# Mutating a nanobody against a Bradyrhizobium sigma factor

Target, a sigma-70 family RNA polymerase sigma factor from an unclassified Bradyrhizobium (possibly a single domain): MSLNPNDDRKKFATVVAPYLADAHAFARWLTHNRADAEDVVQEACIRAFRALPRFSGPNARAWLLTIVRNTAFTLLRKKRPRLWSALTN

Starting nanobody (VHH): EVQLVESGGGLVQPGGSLRLSCTASGMISDDDIMGWYRQAPGNQRELAATIDGDGDTIYADSVKGRFTISRDKNTVYLQMNSLKPEDTAVYYCHLLYFIGDYGLRLYWGQGTQVTVSS

This is the structural model for those sequences.
Amino acid sequence: MSLNPNDDRKKFATVVAPYLADAHAFARWLTHNRADAEDVVQEACIRAFRALPRFSGPNARAWLLTIVRNTAFTLLRKKRPRLWSALTN
Amino acid sequence: EVQLVESGGGLVQPGGSLRLSCTASGMISDDDIMGWYRQAPGNQRELAATIDGDGDTIYADSVKGRFTISRDKNTVYLQMNSLKPEDTAVYYCHLLYFIGDYGLRLYWGQGTQVTVSS
């Protein structure tokens, strides 16, 4: 983990900025709800920022979208239990 | 709490220029990242450019050499030259706002329409 917050923030922006729009679109697809998708992307970016020291590449897009998917499933399980139950049956 | 206000969009002929601006309300730091994303009709939103307070920039390949992003404290600008019909989109101001070592918040503007048409 870097001890220089500015370098971590710049690296995070470099990894995420090109794919942030993809992250939003994927969250929309998963949640079928604009407000839920915004919440998912917000939380996924926090998780990605915290996971950044463990990211070694090579595929930043797939890495970010995996975090988005997992975040969306957590949100759906908590906020949309009937939809989540249908998806897991 | 933080709001982003965009301006500068409009209708322009191919080869023309526009300058977008966006001001963040509230206190932001040099570590926070401002930028522009765009969404053409029927397409997903995509990155155009970002800039931090140190002046470090990221551009999408599709706009390199034609678009220039710049920043003065809380205001980010996008100078768009040699505009093409493919640049027609709603342009959204974006702020990546860092909170301490472990947090962040994303902000989006309302969008401003840019139309490049003969």

The site is mostly helical. In the starting model, target R9 and K10 meet aspartates from the binder's CDR1 and CDR2, while CDR3 covers a nonpolar patch formed by target F12, V41, C45, I46 and F49. The binder's framework rests against target A17, L20 and A25. Numbering is sequential along each chain and follows no antibody scheme.

Every structure here is a prediction, and each mutant's outcome is computed from its modelled interface rather than measured.

## G100Y + L104F

G100Y + L104F is strongly disfavored by the calculation, and the starting design remains the current lead. Binder L104 sits among target F12, C45, I46 and F49, with its backbone hydrogen-bonded to target Q42. The backbone of binder G100 bonds to target R9. The mutant has no reliable pose, so crowding by either new ring is only a possible cause.

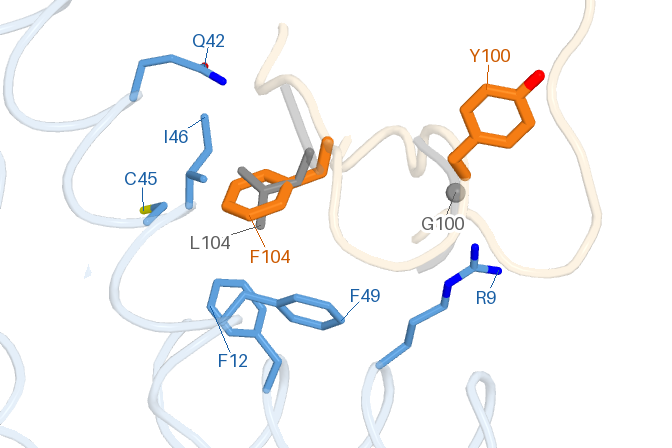
L104F and G100Y near target R9, F12, Q42, C45, I46 and F49, with old side chains gray, new ones orange and target residues blue. Only one of the repeated predictions is pictured each time, with dashes for its possible hydrogen bonds; the text goes by what most predictions agree on, which may be fewer bonds.

## D52N + I58L + L106F

The calculation disfavors D52N + I58L + L106F. In CDR2, N52 gives up the salt bridge to target K10, and L58 only grazes target T14, against which the isoleucine rested. In CDR3, F106 keeps its contacts with target V41 and Q42 and adds L20 and C45. Binder Y102 also shifts, losing its backbone bond to target R50 but reaching D8 and F49. The losses apparently outweigh the wider nonpolar contact.

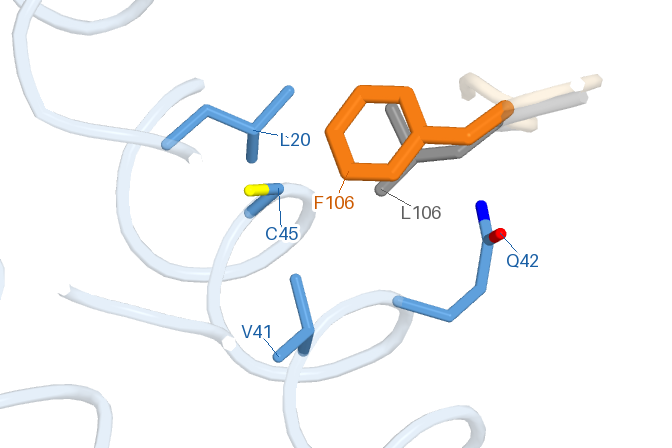
L106F beside target L20, V41, Q42 and C45.

## I33Y + G103R

I33Y + G103R is favored and becomes the current lead. In CDR1, Y33 keeps the isoleucine's contact with target A13 and extends to K10. Binder D56 and I58 gain contacts with target K10 and A13, respectively. In CDR3, R103 replaces a glycine that skimmed target F49 and brings a positive charge near target R50. That should be repulsive, so the benefit may come from the closer fit around K10 and A13.

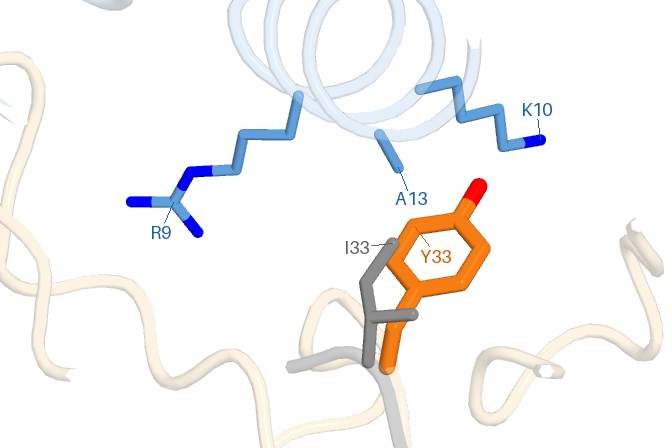
I33Y beside target R9, K10 and A13.

## D56T + G100S + R103Y

The calculation favors D56T + G100S + R103Y, and all three mutations carry forward. Y103 removes the like charge near target R50 and lays a ring against target I46. S100 preserves the backbone bond to target R9, and the neighboring binder D101 gains a salt bridge to that arginine. In CDR2, T56 hydrogen-bonds to target K10, which the aspartate lay against. Better charge matching is a plausible explanation, though no mutation is isolated.

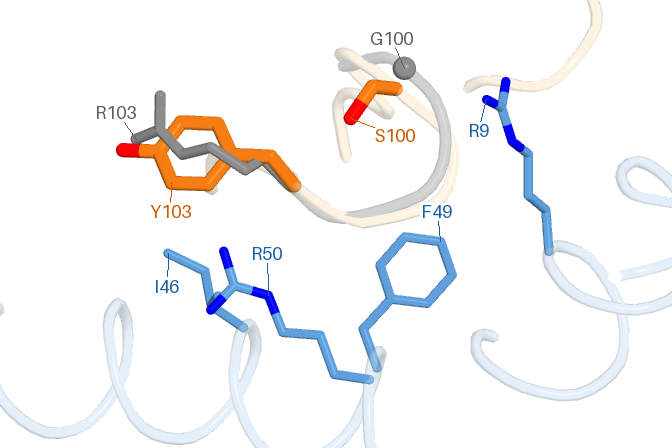
R103Y and G100S with target R9, I46, F49 and R50.

## D52Y + F98A

D52Y + F98A is heavily disfavored, and the model cannot place the binder with confidence. In the current lead, binder F98 lies against target R9, F12 and F49, a surface alanine is too short to cover. Tyrosine at 52 also removes a charged partner for target K10. Either loss could be responsible.

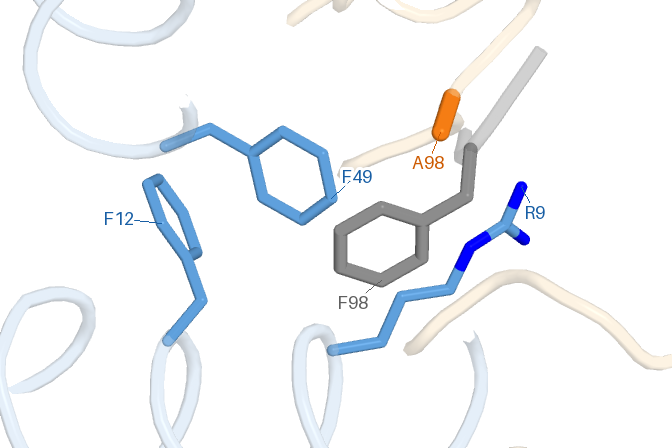
F98A with target R9, F12 and F49.

## D54L + L106R

The calculation strongly disfavors D54L + L106R and finds no dependable pose. Both mutations run against the local chemistry. Leucine cannot replace the salt bridge from binder D54 to target K10, and arginine brings a charge to where binder L106 meets the nonpolar target residues V41 and C45.

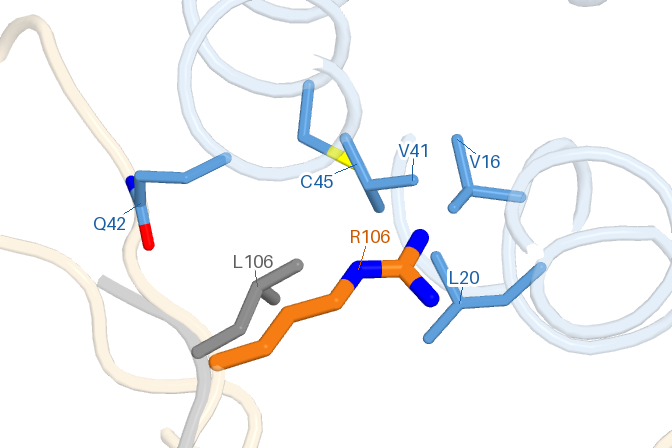
L106R laid onto the earlier design's pose, near target V16, L20, V41, Q42 and C45.

## L96Q + S100Y + R105Y

L96Q + S100Y + R105Y is also strongly disfavored, leaving the binding mode unresolved. Glutamine puts a polar amide where binder L96 touches target F12 and A13, whereas binder R105 had only a glancing contact with target Q42 to lose. Tyrosine at 100 again accompanies a lost pose, which suggests limited room near target R9 without establishing it.

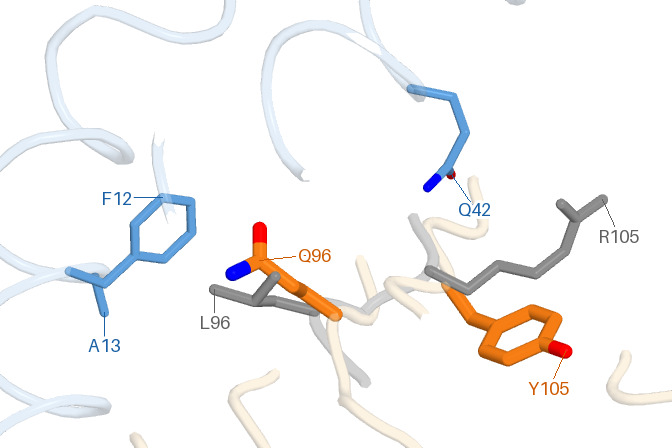
L96Q and R105Y laid onto the earlier design's pose, with target F12, A13 and Q42.

## D54N + L96W + Y103W

The calculation disfavors D54N + L96W + Y103W by a wide margin, although both tryptophans touch more of the target. W96 spreads from target F12 and A13 to V16, A17 and L20, and W103 adds target R50 to the I46 contact.

However, N54 loses the salt bridge to target K10 and merely brushes target N6. Binder D52 loses its bridge too, binder H94 leaves target L20, and binder L104 leaves target I46. The larger rings may gain their contacts by displacing more useful ones, or the missing charge may be the main cost.

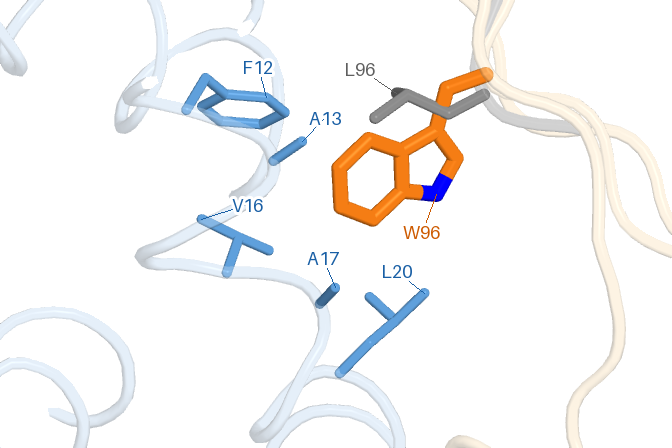
L96W among target F12, A13, V16, A17 and L20.

## Y33I + T56D + L96T

Y33I + T56D + L96T is favored by the calculation and becomes the current lead. Two of the mutations restore starting residues. D56 forms a salt bridge to target K10 in place of a hydrogen bond, and I33 gives up target K10 to touch F12 and A13. The smaller T96 keeps target F12 but releases A13.

The surroundings readjust: binder D52 gains target A13, and binder I58 moves from target A13 to T14 and P18. Binder D31 loses a hydrogen bond to target N6, and binder L47 leaves target A17. Smaller side chains may let this face settle better, but the restored charge could equally explain the gain.

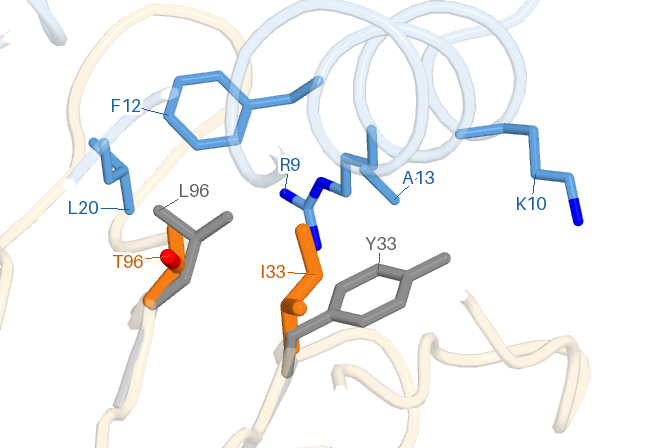
Y33I and L96T with target R9, K10, F12, A13 and L20.

## T50G + D52V + T96G

T50G + D52V + T96G is sharply disfavored, with no trustworthy pose. Valine removes binder D52's salt bridge to target K10. The glycines erase the contact of binder T96 with target F12 and the marginal one of binder T50 with target A17. They may also loosen the binder's strands, since glycine is a poor sheet former.

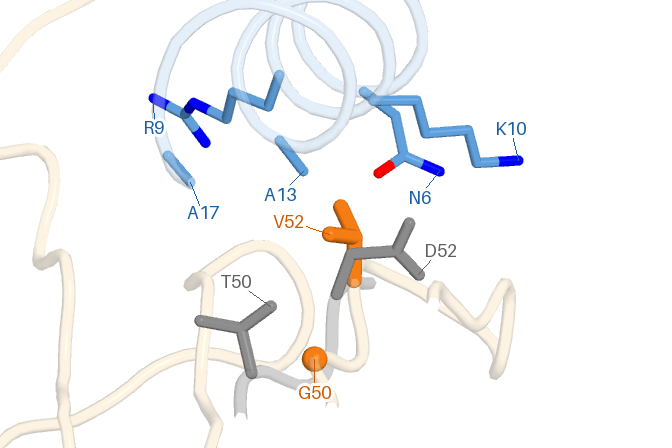
D52V and T50G near target N6, R9, K10, A13 and A17.

## S100T + Y102N + Y103E

The calculation is essentially indifferent to S100T + Y102N + Y103E, so the current lead stays. T100 retains the backbone bond to target R9, and N102 retains both the contact with target M1 and the backbone bond to target R50. Reliance on the main chain may explain this tolerance. E103 still touches target I46 and adds a salt bridge to R50, with no net benefit to the mutant.

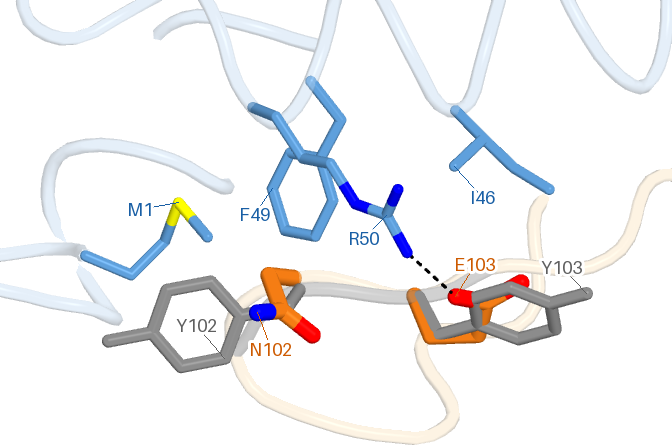
Y102N and Y103E beside target M1, I46, F49 and R50.

## F98Y + L104P + R105E

F98Y + L104P + R105E is strongly disfavored, and the predicted complex becomes uncertain. Proline lacks an amide hydrogen and restricts the chain, so it could disturb both binder L104's backbone bond to target Q42 and its fit in the nonpolar patch. Y98 adds a hydroxyl near target F12 and F49, while E105 reverses a charge at the interface's edge.

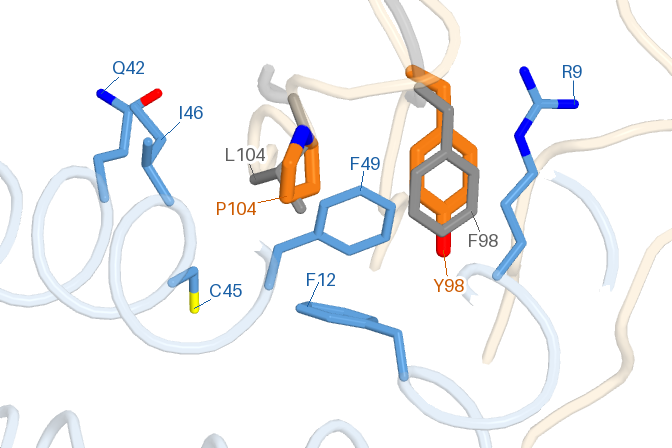
L104P and F98Y with target R9, F12, Q42, C45, I46 and F49.

## T96G + F98Y + Y103F

The calculation heavily disfavors T96G + F98Y + Y103F, again without a credible pose. F103 keeps a ring that could meet target I46, so it looks the mildest change. Likelier causes are the loss of binder T96's contact with target F12 or the added hydroxyl at 98. Each has appeared in another disfavored mutant, though never alone.

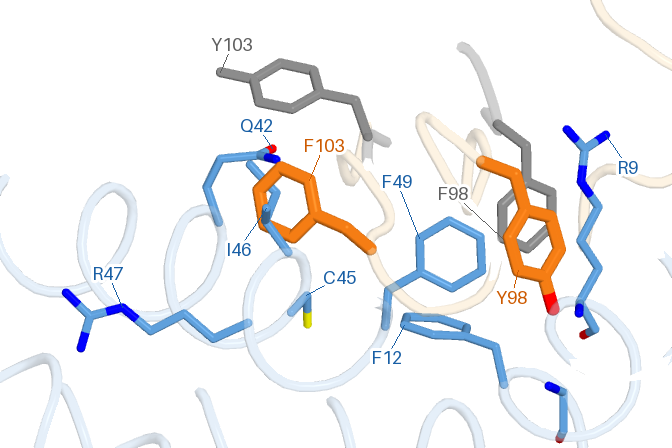
F98Y and Y103F laid onto the earlier design's pose, near target R9, F12, Q42, I46 and F49.

## S100G + L104F + L106I

S100G + L104F + L106I is strongly disfavored, despite retaining the backbone bonds at all three positions. F104 touches the same target residues as the leucine, while I106 keeps target C45 but loses its packing against V41 and Q42. Binder F98 comes away from target F12, binder D52 from target A13, and binder I58 from target P18. The larger ring and altered branching may unseat the binder, though these modest shifts do not fully explain so large a drop.

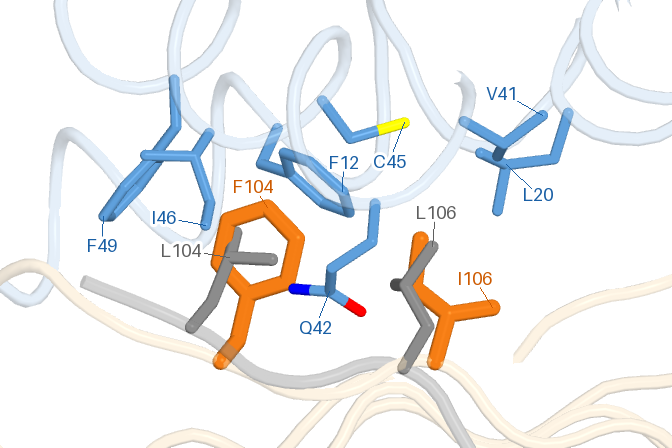
L104F and L106I with target F12, L20, V41, Q42, C45, I46 and F49.

## F98E + Y103F

F98E + Y103F is disfavored by a large margin, and no pose is convincing. Glutamate might pair with target R9, but it replaces the ring that also covers target F12 and F49, where burying a charge would be costly. That seems a likelier cause than removing a hydroxyl from binder Y103 beside target I46.

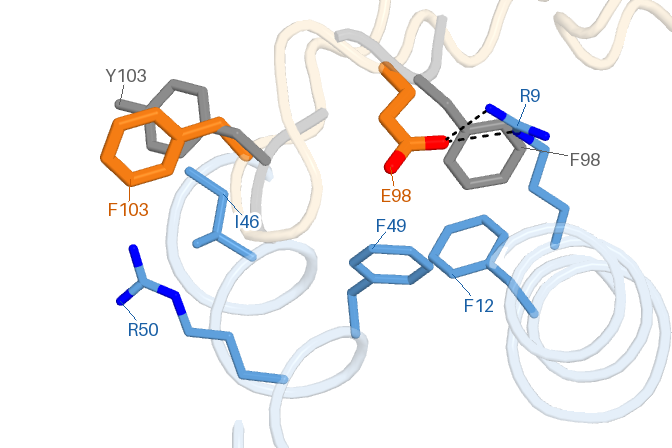
F98E and Y103F near target R9, F12, I46, F49 and R50.

## I33W + I58Q + L104D

The calculation strongly disfavors I33W + I58Q + L104D and cannot settle on a pose. D104 puts a charge into the nonpolar patch around target F12, C45, I46 and F49. W33 adds bulk where isoleucine meets target F12 and A13, and Q58 makes the contact with target T14 and P18 more polar. Their separate effects remain unknown.

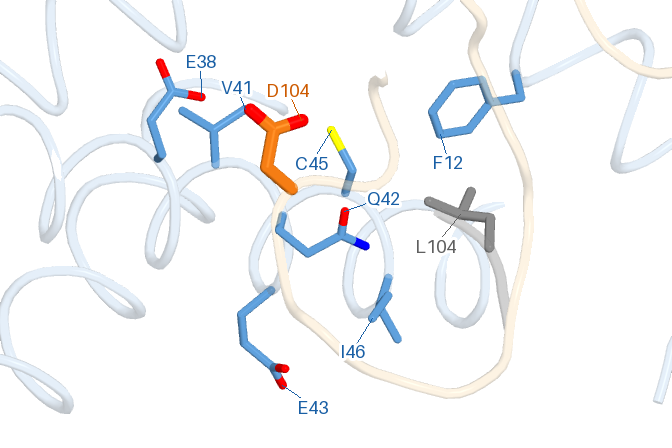
L104D laid onto the earlier design's pose, among target F12, E38, V41, Q42, E43, C45 and I46.

## The resulting design

The best design is the lead produced by Y33I + T56D + L96T: EVQLVESGGGLVQPGGSLRLSCTASGMISDDDIMGWYRQAPGNQRELAATIDGDGDTIYADSVKGRFTISRDKNTVYLQMNSLKPEDTAVYYCHLTYFISDYYLRLYWGQGTQVTVSS

Its net changes from the start are L96T + G100S + G103Y, all in CDR3. The calculation strongly favors it over the starting nanobody, and its interface is predicted with confidence.

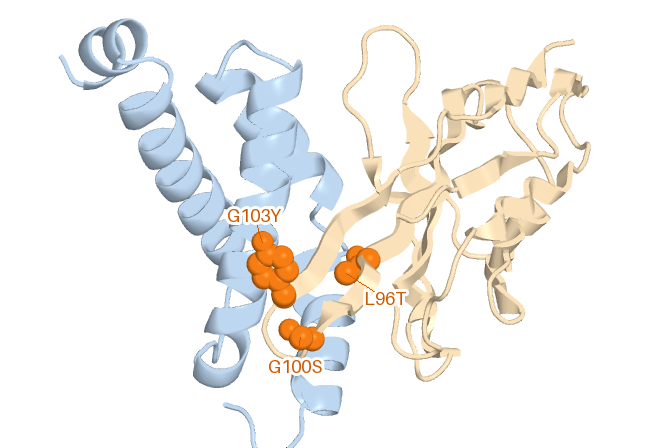
The whole final complex, with the target pale blue, the binder pale orange and side chains that differ from the start as orange spheres.

## What this target wants from a binder

The predictions favor a nonpolar CDR3 core, with binder F98 and L104 against the patch around target F12 and F49, and binder L106 against target V41 and C45. Backbone bonds from 104 and 106 hold target Q42. Every mutant altering 98, 104 or 106 is disfavored, even with similar side chains, although each carries other mutations too.

They also favor acidic partners for the target's basic residues: binder D52, D54 and D56 for K10, and binder D31 and D101 for R9. No mutant lacking D52 or D54 is favored, while 56 tolerates threonine. Binder I33, I58 and T96 supply compact contacts along target F12 to P18, and framework Y37 bonds to the backbone of target A17 and touches L20.

Position 100 appears to suit glycine, serine or threonine. Position 102 accepts tyrosine or asparagine, and 103 accepts tyrosine or glutamate against target I46. The predictions argue against charges in the nonpolar patch, tyrosine at 100, proline at 104, glycine or tryptophan at 96, and added bulk that gains new contacts at the expense of existing ones.